# Nanobody mutations at a VbhA antitoxin domain

The target is an antitoxin VbhA domain-containing protein from Actinomycetes: MTDPMTTRFDIEQRWPELFDGLTETQRWSVAQSLAAAWHEGWEPNRADVANLTEYAGGRIDHAEYIRRSDASSKGTRGSAR

The starting binder is a nanobody: QVQLVETGGGLVQPGGSLRLSCTASGFTFAVYDMNWVRQAPGKGLEWLSGIDFINDESVYADSVKGRFTISRDNAKNTLYLQMNSLQPDDTAVYFCAKARARLFRSYDVDGLDIWGQGTQVTVSS

This is the structural model for those sequences.
Amino acid sequence: MTDPMTTRFDIEQRWPELFDGLTETQRWSVAQSLAAAWHEGWEPNRADVANLTEYAGGRIDHAEYIRRSDASSKGTRGSAR
Amino acid sequence: QVQLVETGGGLVQPGGSLRLSCTASGFTFAVYDMNWVRQAPGKGLEWLSGIDFINDESVYADSVKGRFTISRDNAKNTLYLQMNSLQPDDTAVYFCAKARARLFRSYDVDGLDIWGQGTQVTVSS
């Protein structure tokens, strides 16, 4: 597969330590999610990747994953008008 | 291109149950967190529930916890909401929504990028 996004976007090469201990299936699932996010305009950063890989690998539970995901939240709902 | 279509709404008596379905097309359903949101008459959007794709963990707003159950069937590209013990305050348009792929925010309306048209649920005697 020679998708330009794939050849220029390789999170595992950028932060390989974040994927340590994941099974092949977990690495695939995380990689697919990150590639899809990249296509949708997500700006890669270590904190988002770590949050996802730690959750996928069971190092944090679901409540902690949500709490970390919300830490960057601005809080205001966007539908008022 | 991408599309979410909700079905299963309708009129139900207080204490009743309904099961909503949301069929997805135009994107890889299995790799996105999916959500239910509702809008009661004259009110803003209220996030109800989400289900993550990594571990299929479900999260619920306090207003529906214990009464509603979110689930998904990736083989059918379908999201479900089982609603039990319905009350008049549950009257609303119910929306299925796809989260943006891998967001730093999950399980609120700001993180949802693709929405269905909604299905009306009316709880009345």
């Amino acid at each position: 597969m020679t998708d330009p996004m794939t050849t220029r976007f390789d999170i595992e090469q950028r932060w390989p330590e974040l994927f340590d201990g994941l099974t092949e299936t977990q690495r695939w699932s995380v990689a697919q999610s990150l590639a899809a996010a990249w296509h949708e305009g997500w700006e890669p950063n270590r904190a988002d990747v770590a949050n996802l890989t730690e959750y996928a690998g069971g190092r944090i539970d679901h409540a902690e994953y949500i709490r970390r995901s919300d830490a960057s939240s601005k809080g205001t709902r966007g539908s008022a008008r | 291109q991408v599309q979410l279509v909700e079905t299963g709404g309708g009129l139900v008596q207080p204490g009743g149950s309904l099961r909503l379905s949301c069929t997805a097309s135009g994107f890889t359903f299995a790799v996105y967190d999916m959500n239910w949101v509702r809008q009661a008459p004259g009110k803003g959007l209220e996030w109800l529930s989400g289900i993550d794709f990594i571990n299929d963990e479900s999260v619920y707003a306090d207003s529906v916890k214990g009464r509603f159950t979110i689930s998904r069937d990736n083989a059918k590209n379908t999201l479900y909401l089982q609603m039990n013990s319905l009350q008049p305050d549950d009257t609303a348009v119910y929306f299925c929504a796809k989260a943006r792929a891998r967001l730093f925010r999950s399980y609120d309306v700001d993180g949802l990028d693709i929405w269905g048209q909604g299905t009306q649920v009316t709880v009345s005697s």

The site is largely helical, mixing nonpolar and aromatic target residues such as Ala36, Leu52 and Tyr55 with polar Ser33 and His62 and acidic Glu40 and Asp48. The binder meets it through its loops CDR1, CDR2 and CDR3. Numbering is sequential along each chain.

All structures and binding outcomes here are computed, not measured. Each trial mutates the template, the best design so far, and is compared with it.

## Trial 1: Phe53Asn

Problem: Would Phe53Asn help or hurt the predicted interaction?

Solution: It helps greatly and joins the template. In CDR2, Phe53 only rests against target Ser33, whereas Asn53 hydrogen-bonds to it. An amide probably suits this hydroxyl better than a nonpolar ring does. Elsewhere, binder Leu103 reaches target Asp48, and binder Asn55 loses its original hydrogen bond to target Tyr55.

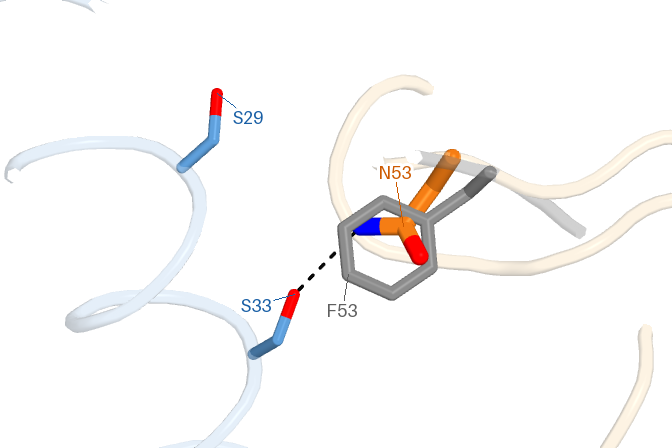
Phe53Asn, with the old side chain gray, the new one orange, and target Ser29 and Ser33 blue. These views use one predicted model apiece and draw its polar contacts as dashes; only those that persist from model to model count as bonds in the text.

## Trial 2: Ile54Leu + Arg100Gln

Problem: Suppose Ile54Leu + Arg100Gln were present. Would the nanobody be a poorer binder?

Solution: Yes, it is predicted to be poorer, so the template stands. Binder Leu54 keeps isoleucine's contacts with target Ser29 and Tyr55 but misses Leu52 and Ala56. CDR3 position 100 only grazes target Glu40 with either side chain, and binder Leu103 gains target Leu52. This trial cannot assign the loss to either mutation.

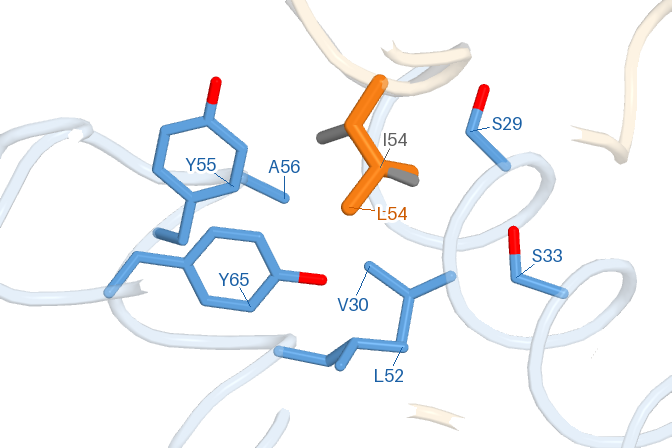
Ile54Leu among target Ser29, Leu52, Tyr55 and Ala56.

## Trial 3: Arg105Ile

Problem: Does Arg105Ile help or hurt?

Solution: Neither, as modelled, and it is not kept. This CDR3 position trades packing against target Ile66 for packing against neighboring Tyr65, which suggests that its positive charge contributes little.

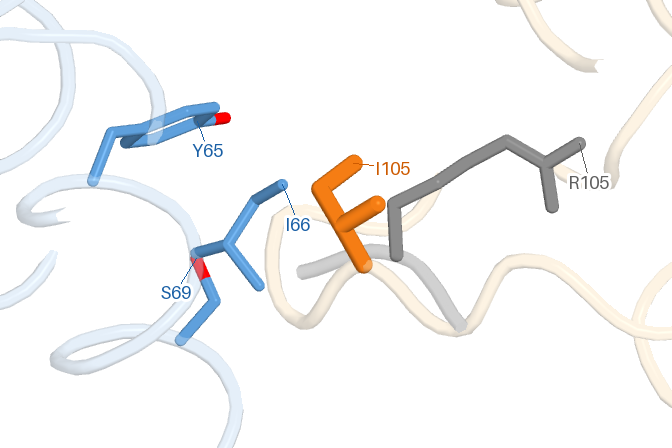
Arg105Ile beside target Tyr65, Ile66 and Ser69.

## Trial 4: Asn55Glu

Problem: Does Asn55Glu weaken predicted binding?

Solution: Yes, severely. The template's Asn55, in CDR2, lies against target Tyr55 and hydrogen-bonds to its backbone. Glutamate retains only the packing, plausibly because it is longer and its carboxylate cannot donate a hydrogen bond.

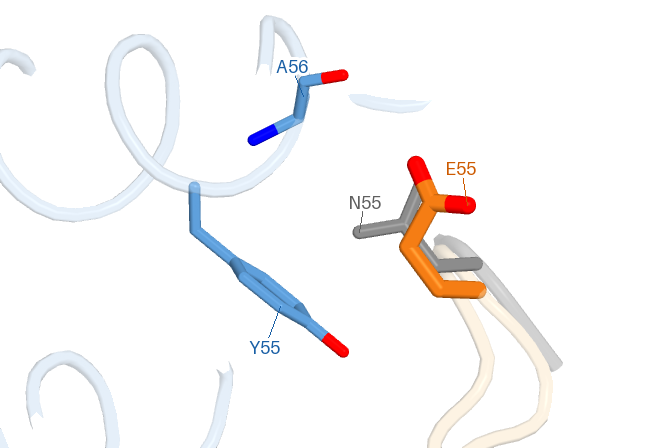
Asn55Glu beside target Tyr55 and Ala56.

## Trial 5: Asn53Leu + Tyr107Asn

Problem: Is the binder worse than the template after Asn53Leu + Tyr107Asn?

Solution: Yes, it is predicted to bind far worse. In the template, Asn53 hydrogen-bonds to target Ser33, while Tyr107 in CDR3 both touches and hydrogen-bonds to target His62. The variant cannot be placed reliably, so its contacts are unknown. Losing the amide, the aromatic ring or both could be responsible.

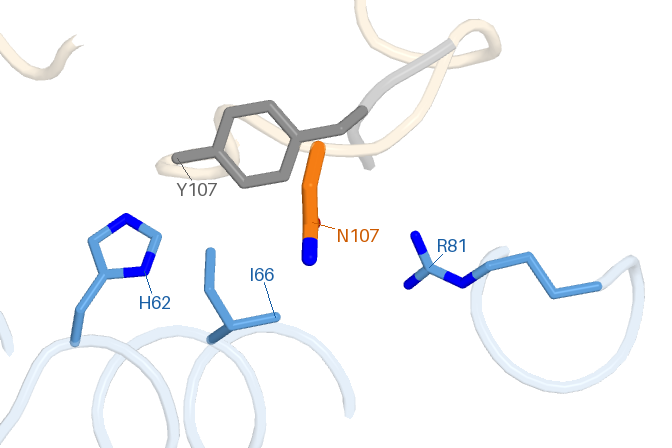
Tyr107Asn with target His62, Ile66 and Arg81.

## Trial 6: Leu103Asn

Problem: Should Leu103Asn be avoided?

Solution: No, it boosts predicted binding and is carried forward. In CDR3, Leu103 sits against target Leu34, Ala37, Trp42 and Asp48, with its backbone bonded to target Tyr65 and Ser69. Asn103 makes no lasting contact. However, binder Arg102 gains packing and a backbone hydrogen bond with target Glu40, and binder Ile54 reaches target Val30. The benefit may therefore be indirect, arising from how the loop settles.

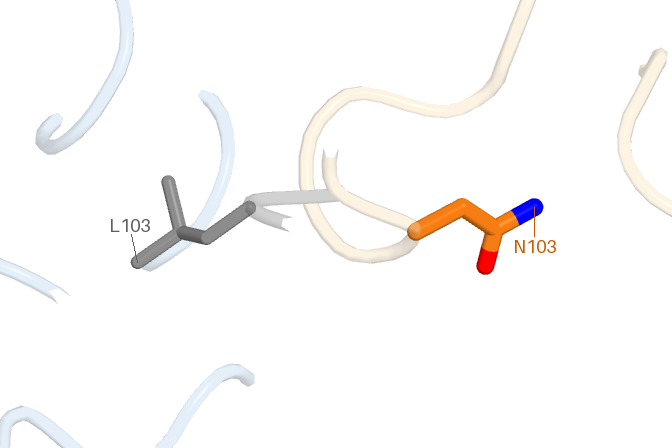
Leu103Asn in overlay, with no target residue near enough to draw.

## Trial 7: Asp52Ser

Problem: Would Asp52Ser help or hurt the modelled interaction?

Solution: It hurts badly. Both side chains at this CDR2 position touch and hydrogen-bond to target Tyr55, so local contacts do not explain the drop. It may reflect the missing charge or losses elsewhere: binder Asn55 stops packing against target Tyr55, and binder Arg102 gives up packing and a backbone bond with target Glu40. New hydrogen bonds from binder Tyr32 and Glu57 apparently do not compensate.

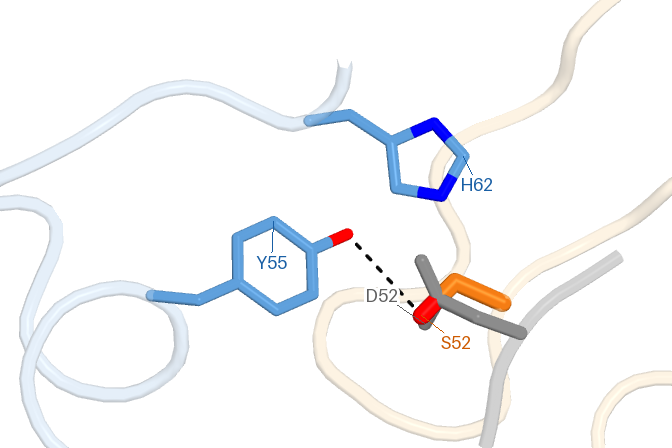
Asp52Ser beside target Tyr55 and His62.

## Trial 8: Ile54Ser

Problem: Suppose Ile54Ser were present. Would predicted binding be poorer?

Solution: Yes, much poorer. Binder Ile54 nestles among target Ser29, Val30, Leu52, Tyr55 and Ala56, a mostly hydrophobic patch. The variant yields no trustworthy bound structure, but serine is probably too small and polar to cover that surface.

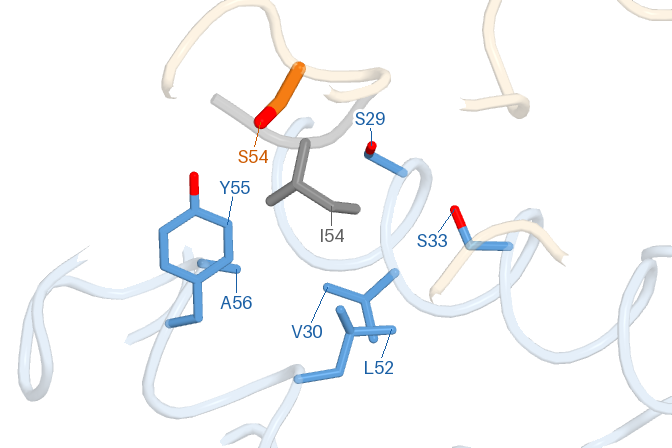
Ile54Ser in overlay, with target Val30, Leu52, Tyr55 and Ala56.

## Trial 9: Val59Tyr + Arg102Phe

Problem: Does Val59Tyr + Arg102Phe help or hurt?

Solution: It hurts predicted binding. In CDR2, Tyr59 packs and hydrogen-bonds with target His62, which valine hardly reaches. In CDR3, Phe102 keeps arginine's contacts with target Ala37 and Trp42 but exchanges Glu40 and Gly41 for Leu34, Asp48 and Leu52. The binder shifts, its Phe104 leaving target Leu34 and Ala37 and its Glu57 leaving target His62. The new rings may displace useful neighbors, though neither mutation is tested alone.

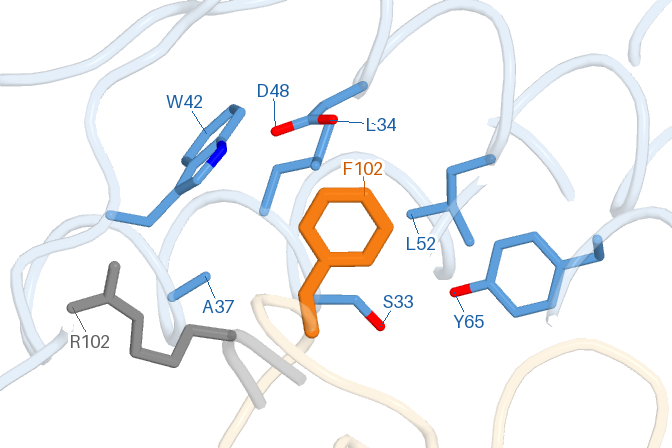
Arg102Phe in overlay, with target Leu34, Ala37, Trp42, Asp48 and Leu52.

## Trial 10: Ile54Phe

Problem: Does Ile54Phe weaken binding?

Solution: Yes, the predicted loss is large. The ring touches most of isoleucine's partners, losing target Ala56 and adding target Ser33. Hydrophobicity alone seems insufficient here, and a bulky, flat ring may fit less well than a branched aliphatic chain.

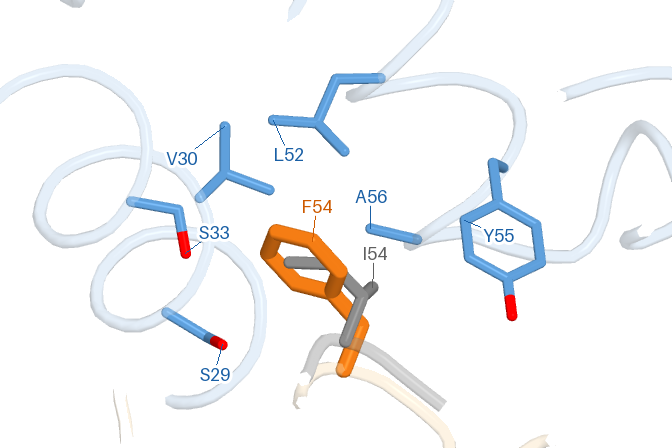
Ile54Phe among target Val30, Ser33, Leu52, Tyr55 and Ala56.

## Trial 11: Glu57Asp

Problem: Is the binder worse than the template after Glu57Asp?

Solution: No, it is expected to bind about the same, and the template keeps Glu57. Either acid at this CDR2 position leans on target His62. The shorter aspartate adds a hydrogen bond to target Tyr55 without evident benefit.

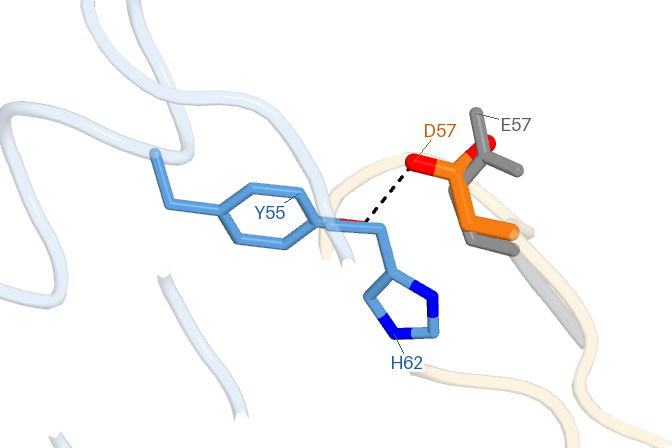
Glu57Asp beside target Tyr55 and His62.

## Trial 12: Asp52Leu

Problem: Should Asp52Leu be avoided?

Solution: Yes, computed binding drops sharply. Leucine touches target Tyr55 and His62 but cannot make aspartate's hydrogen bond to Tyr55, and binder Ile54 loses target Leu52. Gains elsewhere, including a salt bridge from binder Lys98 to target Glu40, do not rescue it. Since serine keeps the hydrogen bond and also fares badly, the carboxylate itself probably matters.

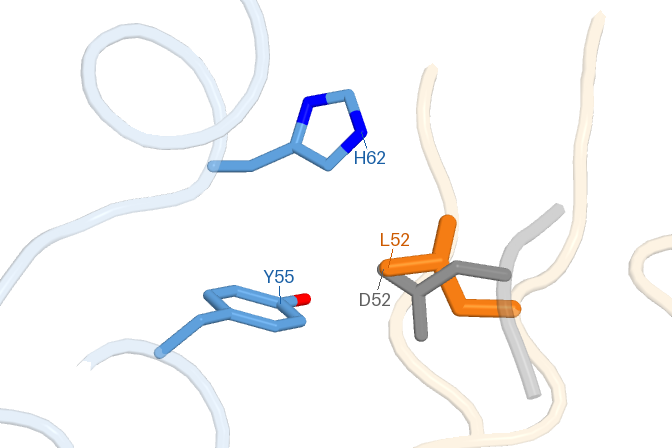
Asp52Leu beside target Tyr55 and His62.

## Trial 13: Arg102Tyr + Arg105Tyr

Problem: Would Arg102Tyr + Arg105Tyr help or hurt the predicted interaction?

Solution: Neither, really, so the template is unchanged. Binder Tyr102 replaces arginine's hydrogen bonds to target Glu40 with bonds to Asp48 and Asn51, and lies against target Leu34 and Leu52. Binder Tyr105 meets target Ile66, where arginine only brushes target Ser69. Binder Ile54 and Phe104 lose some packing, so gains and losses may cancel.

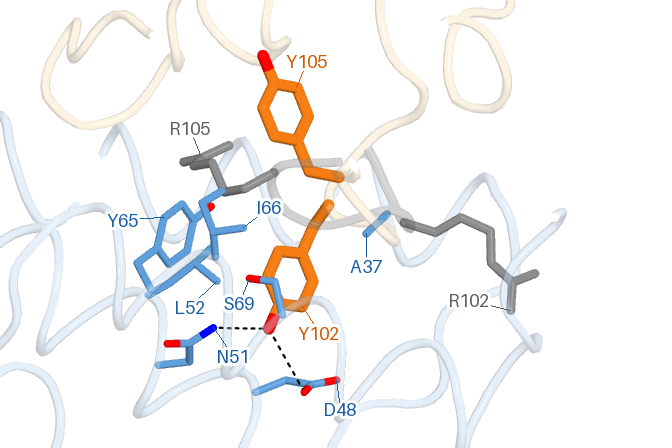
Arg102Tyr + Arg105Tyr in overlay, with target Asp48, Asn51, Leu52, Ile66 and Ser69.

## Trial 14: Arg102Trp

Problem: Suppose Arg102Trp were present. Would the nanobody be a poorer binder?

Solution: No, it is modelled as about equally good, and it is not kept. The binder shifts as position 102 leaves target Glu40 and its new ring covers target Leu34, Ala37, Trp42 and Asp48. Binder Phe104 loses target Leu34 and Ala37, so tryptophan seems mainly to take over existing packing.

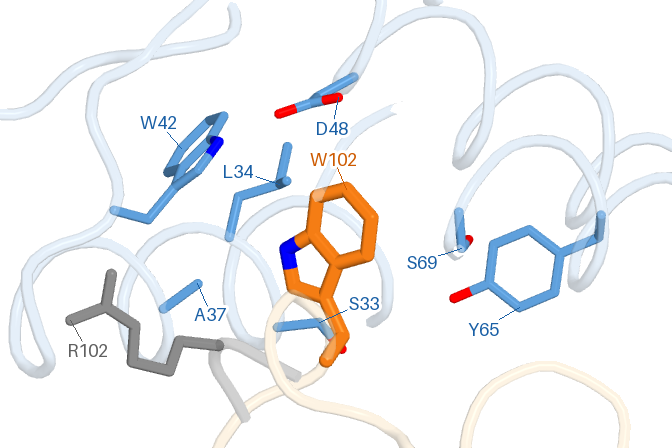
Arg102Trp in overlay, with target Leu34, Ala37, Trp42 and Asp48.

## Trial 15: Ile54Gln

Problem: Does Ile54Gln help or hurt?

Solution: It greatly hurts predicted binding. No dependable complex emerges to show what replaces isoleucine's packing around target Val30 and Leu52. Glutamine is larger than serine yet also fares poorly, suggesting that this patch disfavors polar groups.

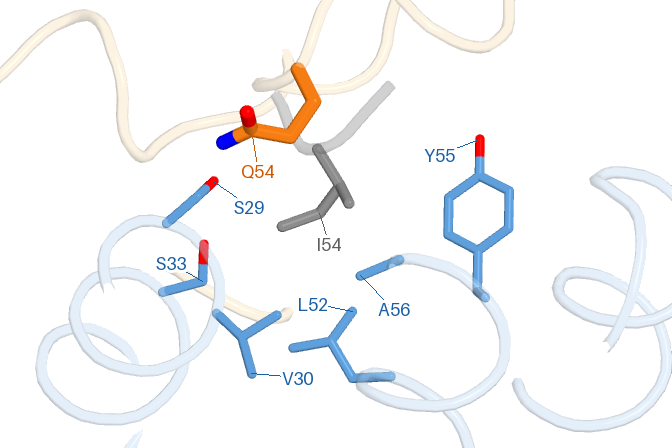
Ile54Gln in overlay, with target Val30, Leu52, Tyr55 and Ala56.

## Trial 16: Ile54Leu

Problem: Does Ile54Leu alone weaken binding?

Solution: No, predicted binding looks unaffected, and Ile54 stays. Leucine, similar in size and hydrophobicity, retains target Ser29, Val30, Leu52 and Tyr55 while missing Ala56. Binder Phe104 also reaches target Leu52. This points toward Arg100Gln, or the pairing, as the trouble in trial 2, although that template differs.

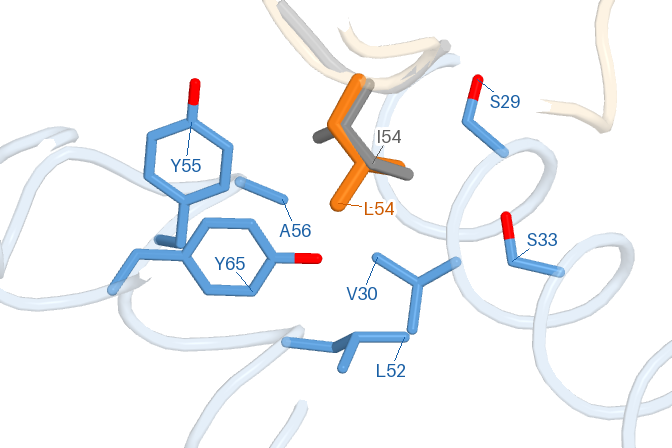
Ile54Leu among target Ser29, Val30, Leu52, Tyr55 and Ala56.

## Trial 17: Phe104Tyr

Problem: Is the binder worse than the template after Phe104Tyr?

Solution: Yes, far worse by prediction. In CDR3, Phe104 rests on hydrophobic target Leu34, Ala37 and Trp42, while tyrosine lies against target Ser69 and Ser73 instead. The binder shifts, losing contacts made by its Tyr32, Arg102 and Tyr107. The added hydroxyl is probably costly to bury in the original patch.

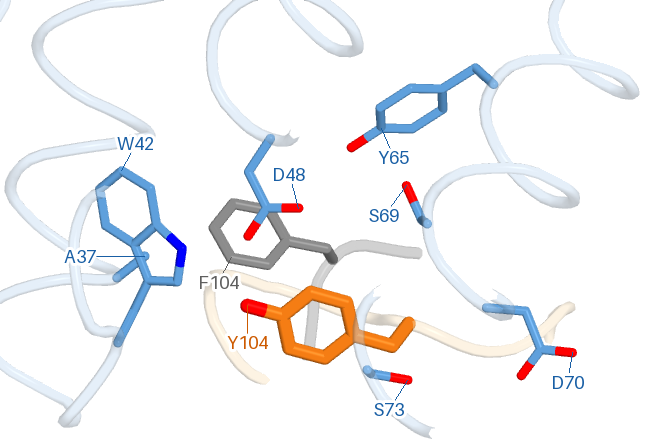
Phe104Tyr with target Ala37, Trp42, Ser69 and Ser73.

## Trial 18: Ala30Ser + Arg105Gly

Problem: Should Ala30Ser + Arg105Gly be avoided?

Solution: No, the pair improves predicted binding and joins the template. Position 30 in CDR1 has no stable target contact before or after. Binder Arg105 only skims target Ser69, whereas the Gly105 backbone hydrogen-bonds to target Tyr65. Binder Glu57, Val59 and Phe104 gain target Tyr55, Ile66 and Asp48 respectively, while binder Ile54 loses target Leu52. Glycine's flexibility may help CDR3 settle, but the mutations' contributions cannot be separated.

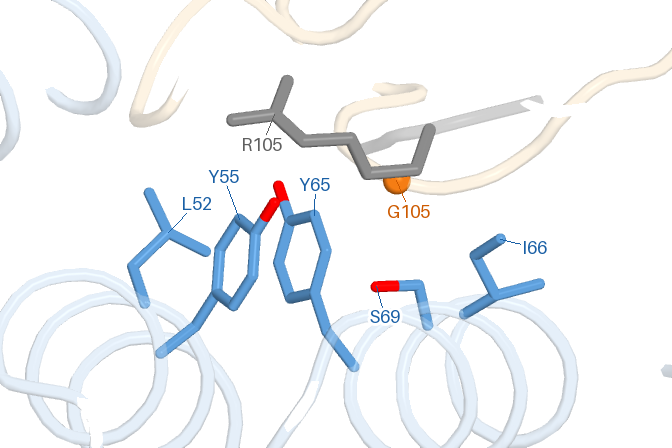
Arg105Gly with target Tyr65, Ile66 and Ser69.

## What this target wants

The best design overall carries Ala30Ser + Phe53Asn + Leu103Asn + Arg105Gly. Its interface is modelled with confidence, and it is predicted to bind far better than the start.

Its sequence is: QVQLVETGGGLVQPGGSLRLSCTASGFTFSVYDMNWVRQAPGKGLEWLSGIDNINDESVYADSVKGRFTISRDNAKNTLYLQMNSLQPDDTAVYFCAKARARNFGSYDVDGLDIWGQGTQVTVSS

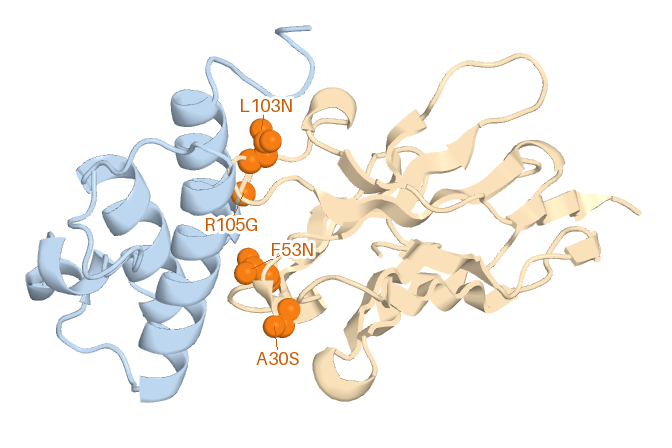
The whole final complex, with the target pale blue, the binder pale orange and side chains that differ from the start as orange spheres.

In CDR2, the predictions favor precise polar contacts around an aliphatic core. Binder Asp52 hydrogen-bonds to target Tyr55 and His62, binder Asn53 to target Ser33, and binder Asn55 to the backbone of target Tyr55. Binder position 54 suits isoleucine or leucine, set against target Val30 and Tyr55.

In CDR3, they favor Phe104 on the patch around target Leu34, Ala37 and Trp42, and asparagine over leucine at 103. Binder Ala101 and Arg102 hold target Glu40 through backbone hydrogen bonds, although 102 also accepts tryptophan. Binder position 105 needs no positive charge, and glycine there is favored alongside Ser30.

The predictions argue against giving the binder serine or leucine at 52, polar or aromatic side chains at 54, glutamate at 55, or tyrosine at 104.